How does a binder grip a surface where greasy and charged side chains sit side by side? This site on D,D-heptose 1,7-bisphosphate phosphatase from Nitrososphaerota mixes isoleucines and prolines, which are favorable to bury, with lysines and aspartates, which give up water reluctantly unless offered a polar partner.

The target sequence: MNKKKAIFLDRDGILNRNRDDYVKDISELEIFPNIENFIKKLQASGFLIIVVSNQSAINRGLTTHSNVDEIHASIQAYLNKFGANIDNFYYCPHTPAENCTCRKPKPGLLIKAIDDFSIDPLSSWMVGDRDSDVDAGESVGCKTIKIQENSCDFENILKTILS

The starting binder, a 124-residue nanobody: EVQLVESGGGLVQPGGSLRLSCAASGRLDNIALMGWYRQAPGKGRELVAGIFSANDYTGYADSVKGRFTISRDNAKNTLYLQMNSLRPEDTAVYYCAFFMRPSGRSETEVDEYWGQGTLVTVSS

Computed backbone of the complex, before any changes:
């Protein structure tokens, strides 16, 4: 079986601007410029692109699964205009108080993606802006990159992964 | 419910070998990942070798490739780590962990089970 390599990405603070009051619908979604080039270069190097995010605003009652799905469809539609593509979006709707076993830093979202796509996590990366992203990635043996939220530090990420 | 007990750690000279064992007991259905992790003083815990059961994939950290071998004896419910050509930088507490999918919950949920750790010291 051919094993695939992947880039796992957080969503908020990486692909779109993070909001302290959460991104709750498409009217609050600010996609960063140049994510299309970032994704295209990773895809050209043979990586699957998988988004894994904590979306606790759902179980806090501030948004819905349907709204989050619409946000993901909007990001995908934006990328598709430029020939870029995200292979799948995974998210956890739980608050920390619910003590679920899927919310990052737990690796459940990553393990699901690894199974769905036959990913070799030891040839893969997790990119995020929180310690919880790093911890989730390391739990399954991914290399990790932590950037400052909203920094749009795509050139340095590409240099690290593609060097 | 699941208990993991590591054994086989100790003091060894550089270039030596050790075999770690992780005896697992309890209900072992739906295992997603079986792994050996290590934590050196002042460092974070890292996966050194893992078996990803859904894909039957065995993976190794670059730092141990060619020197360490992970294996499983299903009849004994035991996970092994054969460590050859040991180096001082392999000194760490080694942990085994099983990540298992619970029945009746989301496919993205996994429960973690960890052993107590076994110390490996590589020193001349």
């Amino acid at each position: 079986m051919n094993k695939k390599k992947a880039i796992f990405l957080d969503r908020d603070g990486i692909l779109n601007r993070n909001r302290d009051d959460y991104v709750k619908d498409i009217s609050e979604l600010e996609i960063f410029p140049n994510i299309e080039n970032f994704i295209k270069k990773l895809q050209a190097s043979g990586f699957l692109i998988i988004v894994v995010s904590n979306q606790s605003a759902i179980n806090r009652g501030l948004t819905t699964h349907s709204n989050v799905d619409e946000i993901h469809a909007s990001i995908q539609a934006y990328l598709n205009k430029f020939g870029a593509n995200i292979d799948n979006f995974y998210y956890c709707p739980h608050t920390p108080a619910e003590n679920c076993t899927c919310r990052k830093p737990k690796p459940g979202l990553l393990i699901k993606a690894i199974d769905d796509f036959s990913i070799d996590p030891l040839s893969s990366w997790m990119v995020g802006d929180r310690d919880s992203d790093v911890d989730a990635g390391e739990s399954v043996g991914c290399k990790t990159i932590k950037i400052q939220e909203n920094s749009c530090d795509f050139e340095n990420i590409l240099k690290t992964i593609l060097s | 419910e699941v208990q993991l007990v590591e054994s086989g750690g100790g003091l060894v000279q550089p270039g030596g070998s050790l075999r770690l064992s992780c005896a697992a007991s309890g209900r072992l259905d739906n295992i997603a990942l079986m792994g050996w992790y290590r934590q050196a003083p002042g460092k974070g815990r890292e996966l050194v070798a893992g078996i990803f059961s859904a894909n039957d994939y065995t993976g190794y950290a670059d730092s141990v490739k060619g020197r360490f071998t992970i294996s499983r004896d299903n009849a004994k419910n035991t996970l092994y780590l054969q460590m050859n050509s040991l180096r001082p930088e392999d000194t760490a507490v080694y942990y085994c962990a099983f990540f298992m999918r619970p029945s009746g919950r989301s496919e993205t949920e996994v429960d973690e089970y960890w052993g107590q750790g076994t110390l490996v010291t590589v020193s001349s």

All structures and binding outcomes here are computational estimates, and none has been measured. Residues are numbered sequentially along each chain, not by an antibody scheme. Each variant makes substitutions in the current lead, the best nanobody so far, within its binding loops (CDR1, CDR2 and CDR3).

## Variant 1: Positions 59, 108 and 110

What happens with Gly59 to Leu, Thr108 to Met and Val110 to Asn? Gly59 grazes target Leu122, and Thr108 rests on target Leu109 and Lys112. Val110 covers target Gly108 and Ile111 while its backbone hydrogen-bonds to target Thr101.

Result: The variant scores far below the starting design. No reliable pose emerges, so the cause is uncertain, though placing polar asparagine against an isoleucine may be costly.

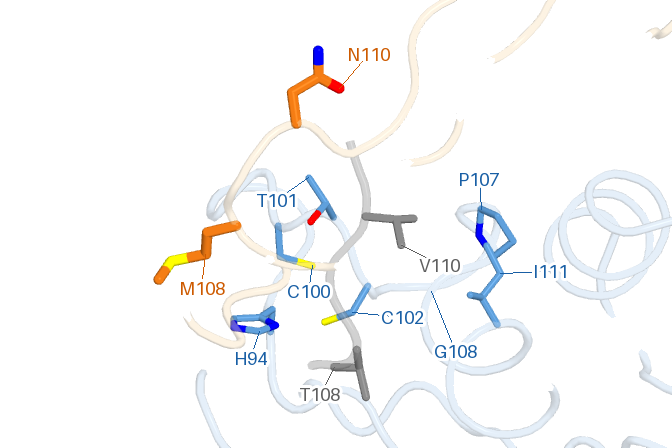
Thr108 to Met and Val110 to Asn, overlaid on the earlier pose, with old side chains gray, new ones orange and target residues, including Thr101 and Ile111, blue. Each close-up shows one of several predicted models, with close polar atoms joined by dashes; the text goes by what most predictions agree on, which may be fewer bonds.

## Variant 2: Positions 55 and 107

How do Asn55 to Arg and Glu107 to Leu fare? Asn55 hydrogen-bonds to target Ser118, and Glu107 forms a salt bridge with target Lys112.

Result: Predicted affinity decreases sharply, and the binder cannot be placed with confidence. Leucine cannot pair with a lysine's charge, which is one plausible cause.

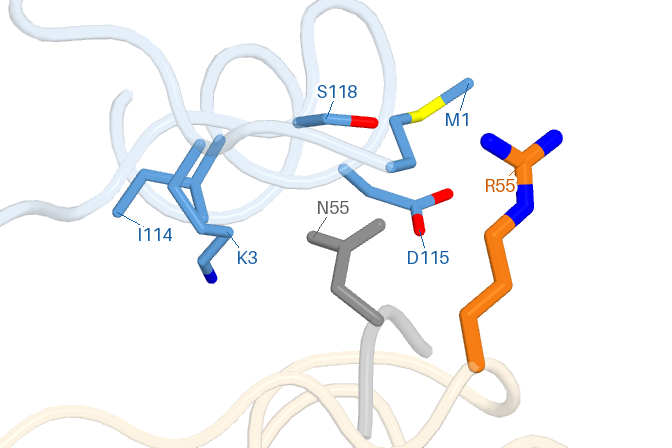
Asn55 to Arg, with target Ile114, Asp115 and Ser118.

## Variant 3: Positions 32, 107 and 110

What about Ala32 to Asn, Glu107 to Asp and Val110 to Gly? Ala32, in CDR1, only brushes target Ile111. In CDR3, Glu107 pairs with target Lys112 and Val110 lies against target Ile111.

Result: This variant ranks far lower, with no dependable pose. Glycine removes a nonpolar side chain and aspartate shortens an acid's reach, and either could contribute.

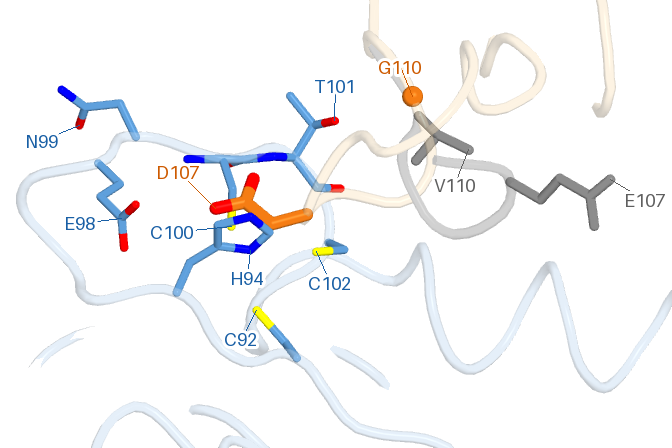
Val110 to Gly and Glu107 to Asp, overlaid on the earlier pose, with target Cys100, Thr101 and Cys102.

## Variant 4: Positions 108 and 109

What follows from trimming CDR3 with Thr108 to Ser and Glu109 to Gly? Thr108 touches target Leu109 and Lys112, while Glu109 hydrogen-bonds to target Thr101 and lies against target Cys102.

Result: The variant is predicted to bind more weakly. Ser108 keeps only target Leu109, Gly109 hardly reaches the target, and binder Glu107 loses its salt bridge. The original side chains probably help seat the loop.

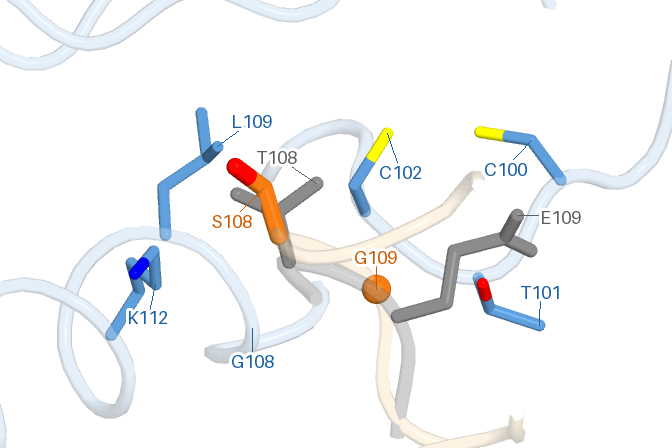
Thr108 to Ser and Glu109 to Gly, with target Thr101, Cys102, Leu109 and Lys112.

## Variant 5: Positions 52 and 57

How does CDR2 respond to Phe52 to Asp and Tyr57 to Glu? Phe52 sits on target Pro121, and Tyr57 contacts target Lys3 and hydrogen-bonds to target Asp120.

Result: It scores far below the current lead and yields no trustworthy pose. Replacing aromatic rings with acids near a target aspartate likely trades packing for repulsion.

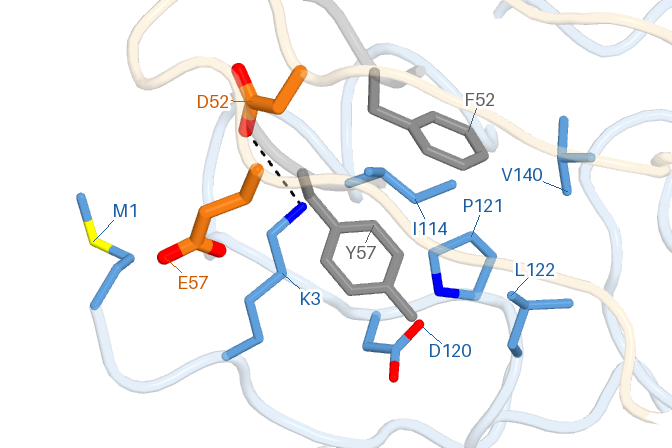
Tyr57 to Glu and Phe52 to Asp, with target Lys3, Asp120 and Pro121.

## Variant 6: Positions 52, 105 and 110

What do Phe52 to Val, Arg105 to His and Val110 to Ala do? Phe52 covers target Pro121, Arg105 skims target Thr101, and Val110 meets target Gly108 and Ile111.

Result: Predicted binding is much weaker, and the pose is unresolved. Shrinking two nonpolar side chains may leave too little surface buried.

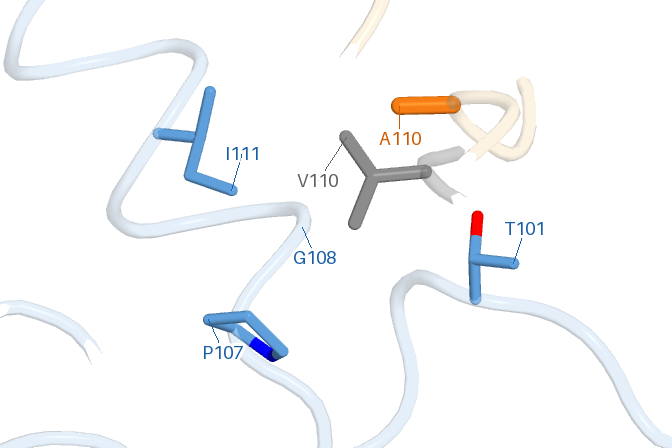
Val110 to Ala, with target Thr101, Pro107, Gly108 and Ile111.

## Variant 7: Positions 54, 99 and 101

What comes of Ala54 to Arg, Phe99 to Leu and Arg101 to Trp? Ala54 touches target Asp115, with which Arg101 forms a salt bridge, and Phe99 rests on target Pro107 and Ile111.

Result: Predicted affinity increases, and this becomes the current lead. Arg54 takes over the salt bridge from CDR2, Trp101 spreads across target Ile111 and Asp115, and Leu99 stays on that isoleucine. Keeping the charge pair while adding nonpolar cover may outweigh a backbone hydrogen bond lost at binder Val110.

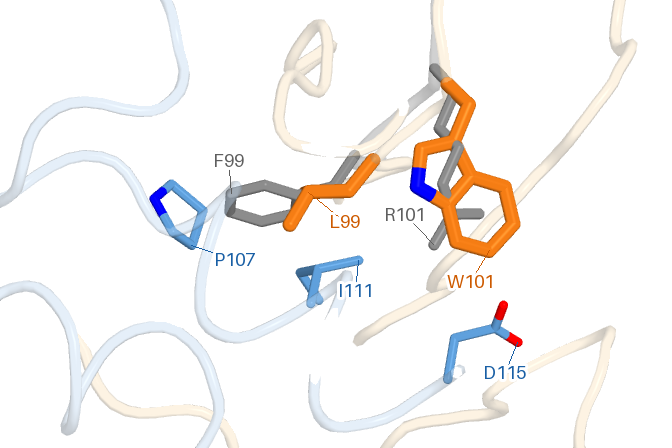
Arg101 to Trp and Phe99 to Leu, with target Pro107, Ile111 and Asp115.

## Variant 8: Positions 57 and 112

Where do Tyr57 to Ser and Glu112 to Leu take the design? Tyr57 engages target Lys3 and Asp120, whereas Glu112 only grazes target Lys106 and Pro107.

Result: The variant ranks far lower and has no credible pose. Loss of the tyrosine ring is a reasonable suspect, but the two substitutions cannot be separated.

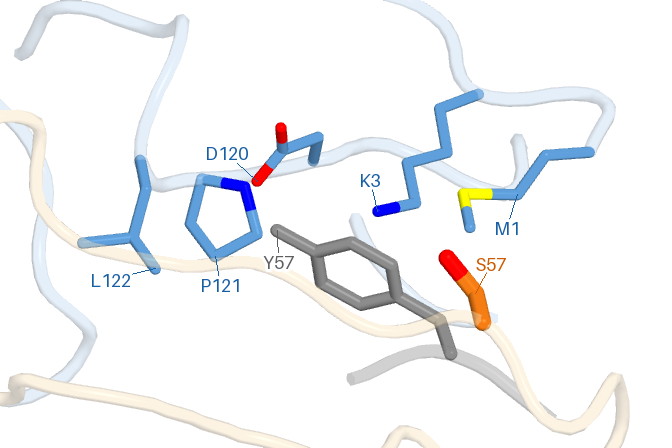
Tyr57 to Ser, with target Lys3, Asp120 and Pro121.

## Variant 9: Positions 55 and 103

What if Asn55 to Arg is paired with Ser103 to Pro? In the current lead, Asn55 hydrogen-bonds to the backbone of target Ile114, and Ser103 has no consistent target contact.

Result: The variant is predicted to bind more tightly, and both substitutions carry forward. Arg55 forms a salt bridge with target Asp115 and hydrogen-bonds to its backbone. Pro103 finds no steady partner but might stiffen CDR3. This points to Glu107 to Leu as the problem in variant 2, although the backgrounds differ.

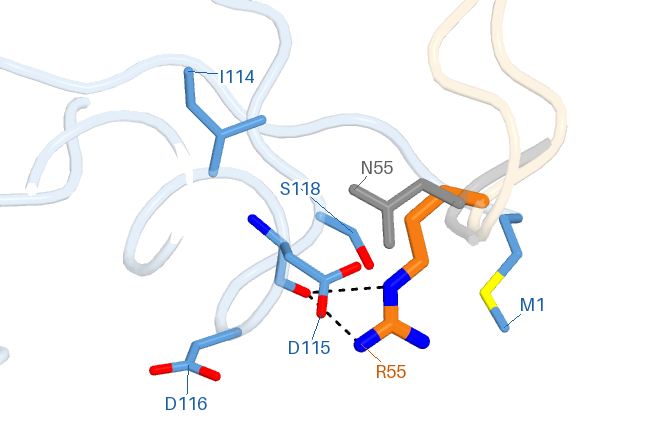
Asn55 to Arg, with target Ile114, Asp115, Asp116 and Ser118.

## Variant 10: Positions 99, 107 and 108

How does CDR3 take Leu99 to Ile, Glu107 to Arg and Thr108 to His? Leu99 now touches target Pro107 and Ile111. Glu107 pairs with target Lys112 but sits near the like charge of target Asp115, and Thr108 meets target Leu109 and Lys112.

Result: Predicted affinity decreases steeply. Ile99 keeps target Ile111 and His108 adds target Tyr90, but Arg107 leaves the lysine and binder Arg55 loses its salt bridge. Reversing the charge beside a lysine probably costs more than it relieves.

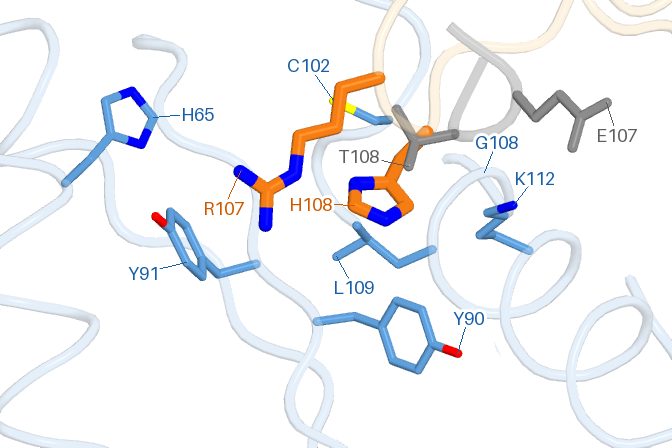
Thr108 to His and Glu107 to Arg, with target Tyr90, Leu109 and Lys112.

## Variant 11: Positions 57, 99 and 108

What is the effect of Tyr57 to Asn, Leu99 to Phe and Thr108 to Ser? Tyr57 contacts target Lys3 and Asp120, Leu99 covers target Pro107 and Ile111, and Thr108 touches target Leu109 and Lys112.

Result: It scores about level with the current lead, which stays. Asn57 keeps target Lys3 and hydrogen-bonds to the backbone of target Ile119, Phe99 matches leucine's contacts, and Ser108 makes only glancing ones. The new bond may offset lost packing.

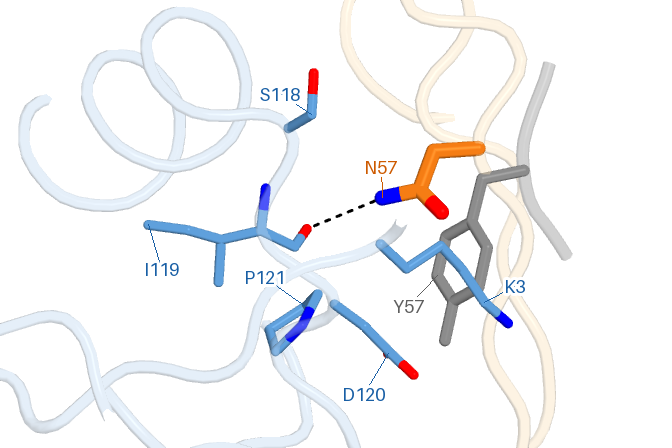
Tyr57 to Asn, with target Lys3, Ile119 and Asp120.

## Variant 12: Positions 54, 57 and 107

How do Arg54 to Leu, Tyr57 to Arg and Glu107 to Tyr compare? Arg54 and Glu107 form salt bridges with target Asp115 and Lys112 respectively, and Tyr57 hydrogen-bonds to target Asp120.

Result: The variant is predicted to bind far more weakly. Leu54 has no steady contact, Arg57 shifts to target Met1 and Ser118, and Tyr107 touches the lysine without pairing its charge. Giving up both salt bridges likely contributes.

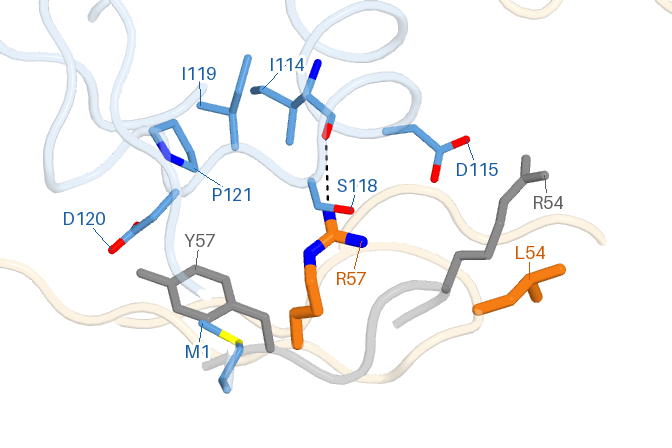
Tyr57 to Arg and Arg54 to Leu, with target Met1, Asp115 and Ser118.

## Variant 13: Positions 52 and 99

What changes with Phe52 to Tyr and Leu99 to Phe? Phe52 lies on target Ile114 and Pro121, and Leu99 on target Pro107 and Ile111.

Result: Predicted affinity is essentially unchanged, and neither substitution is kept. Both new rings retain their predecessors' partners, suggesting that these positions accept related side chains.

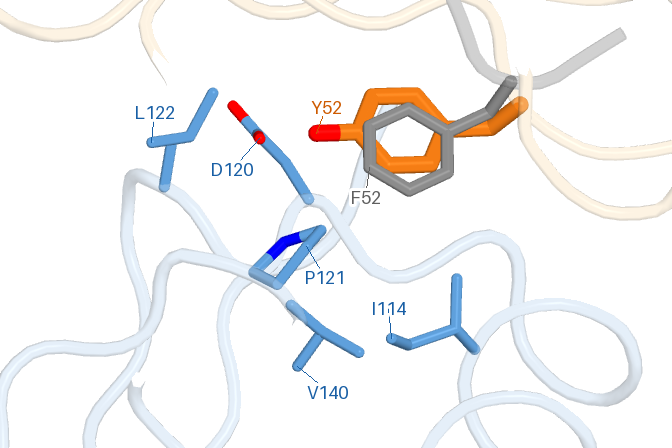
Phe52 to Tyr, with target Ile114, Pro121 and Val140.

## Variant 14: Positions 52, 108 and 112

What about Phe52 to Leu, Thr108 to His and Glu112 to Tyr? Phe52 spans target Ile114 and Pro121, Thr108 meets target Leu109 and Lys112, and Glu112 now rests on target Pro107.

Result: This combination ranks far lower. His108 reaches target Tyr90 and Tyr112 hydrogen-bonds to target Ser139, but Leu52 lets go of target Pro121. Binder Arg55 loses its salt bridge, as in variant 10, hinting that the bulkier histidine shifts the binder.

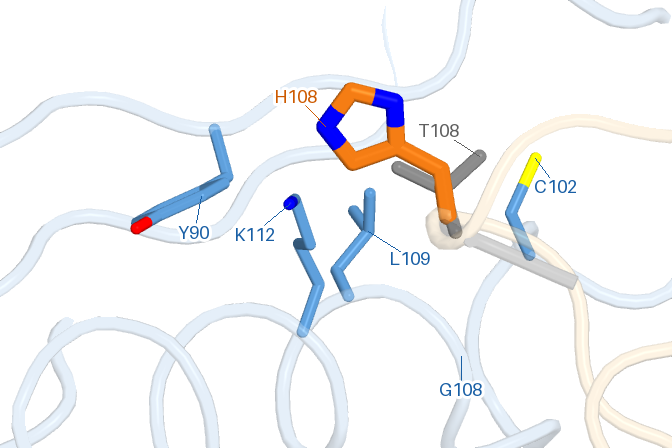
Thr108 to His, with target Tyr90, Leu109 and Lys112.

## Variant 15: Positions 53, 58 and 112

What happens with Ser53 to Val, Thr58 to Ile and Glu112 to Ala? Neither Ser53 nor Thr58 consistently touches the target, while Glu112 leans on target Pro107.

Result: The variant scores above the current lead and replaces it. Val53 and Ala112 make no steady contact, but the backbone of Ile58 hydrogen-bonds to target Lys3. Binder Tyr57 gains packing against target Ser118 and Ile119, as does binder Arg55 against target Asp115. The benefit may be indirect, through a better-seated CDR2.

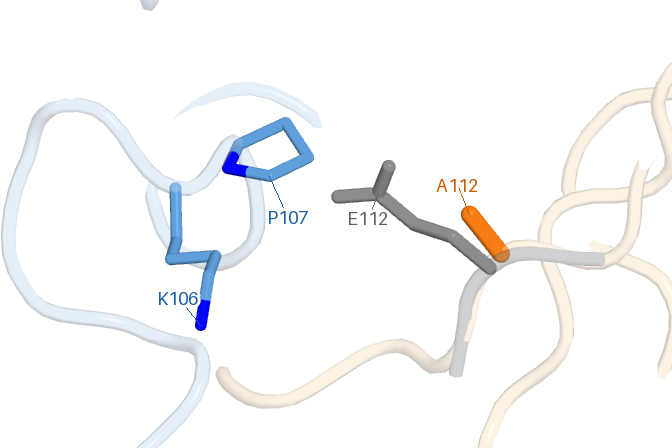
Glu112 to Ala, with target Lys106 and Pro107.

## Variant 16: Positions 52 and 107

How do two conservative substitutions, Phe52 to Tyr and Glu107 to Asp, fare? Phe52 covers target Ile114 and Pro121, and Glu107 pairs with target Lys112.

Result: Predicted affinity decreases greatly. Tyr52 adds a hydrogen bond to the backbone of target Val140 and Asp107 keeps the salt bridge, though binder Leu47 and Tyr57 lose some packing. These contacts do not explain so large a drop. Since variant 13 tolerates Tyr52, the shorter acid is the likelier cause.

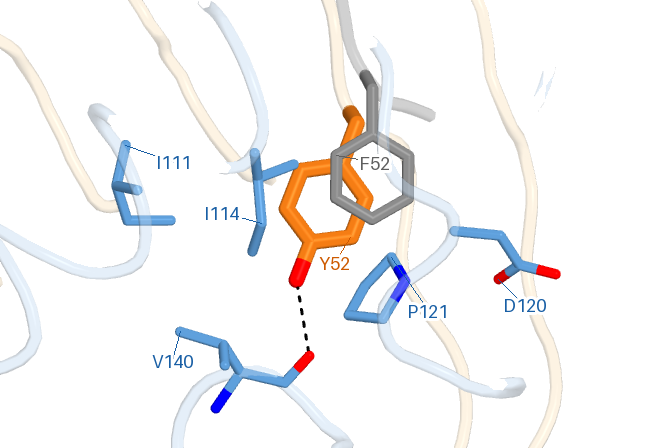
Phe52 to Tyr, with target Ile114, Pro121 and Val140.

## Variant 17: Positions 57, 59 and 107

What follows from Tyr57 to Asp, Gly59 to Ala and Glu107 to Asp? Tyr57 lies across target Lys3, Ser118, Ile119 and Asp120, Gly59 skims the same area, and Glu107 pairs with target Lys112.

Result: It scores far below the current lead. Asp57 retains only target Lys3, Ala59 remains marginal, and Asp107 holds its salt bridge while binder Arg55 loses its own. An acid near target Asp120 and the shorter reach at binder position 107 may both hurt.

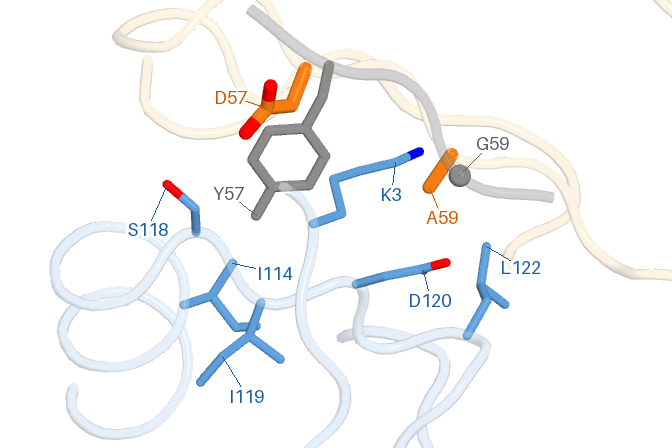
Tyr57 to Asp and Gly59 to Ala, with target Lys3, Ser118, Ile119 and Asp120.

## What this target wants

The best design overall is variant 15, which ranks far higher than the start and has a confidently predicted interface. It carries Ser53 to Val, Ala54 to Arg, Asn55 to Arg, Thr58 to Ile, Phe99 to Leu, Arg101 to Trp, Ser103 to Pro and Glu112 to Ala.

Its sequence: EVQLVESGGGLVQPGGSLRLSCAASGRLDNIALMGWYRQAPGKGRELVAGIFVRRDYIGYADSVKGRFTISRDNAKNTLYLQMNSLRPEDTAVYYCAFLMWPPGRSETEVDAYWGQGTLVTVSS

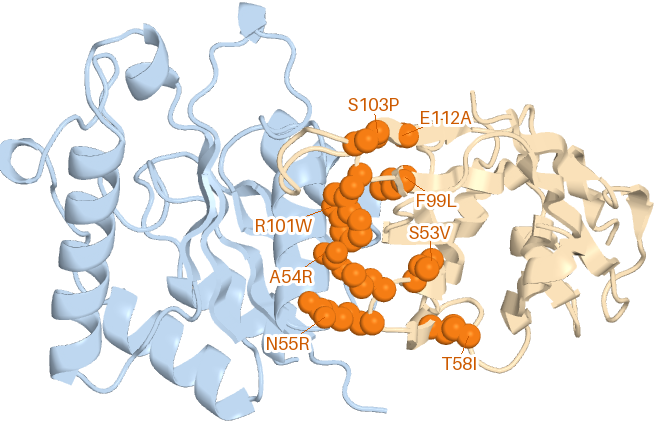
The final complex, with the target pale blue, the binder pale orange and side chains that differ from the start as orange spheres.

Because every variant combines substitutions, lessons about single positions are inferences. The predictions favor a binder that covers the helix around target Ile111 with nonpolar side chains and pairs the charges beside it. Binder Leu99 (or Phe), Trp101 and Val110 supply the cover, Arg54 and Arg55 meet target Asp115, and binder Glu107 meets target Lys112. Every variant replacing that glutamate ranks far lower, even with aspartate.

On one flank, the predictions favor a compact Thr108 in the binder and a Glu109 that hydrogen-bonds to target Thr101. On the other, they favor an aromatic ring at binder position 52 over target Pro121, and tyrosine at 57, where asparagine is tolerated in one combination. The binder's framework residues Tyr37, Leu47 and Asp62 also contact the target but remain untested.

The changes to avoid, as modelled, are acids at binder positions 52 and 57, nonaromatic replacements at 52, serine or arginine at 57, bulk at 108, and a smaller or polar side chain at 110.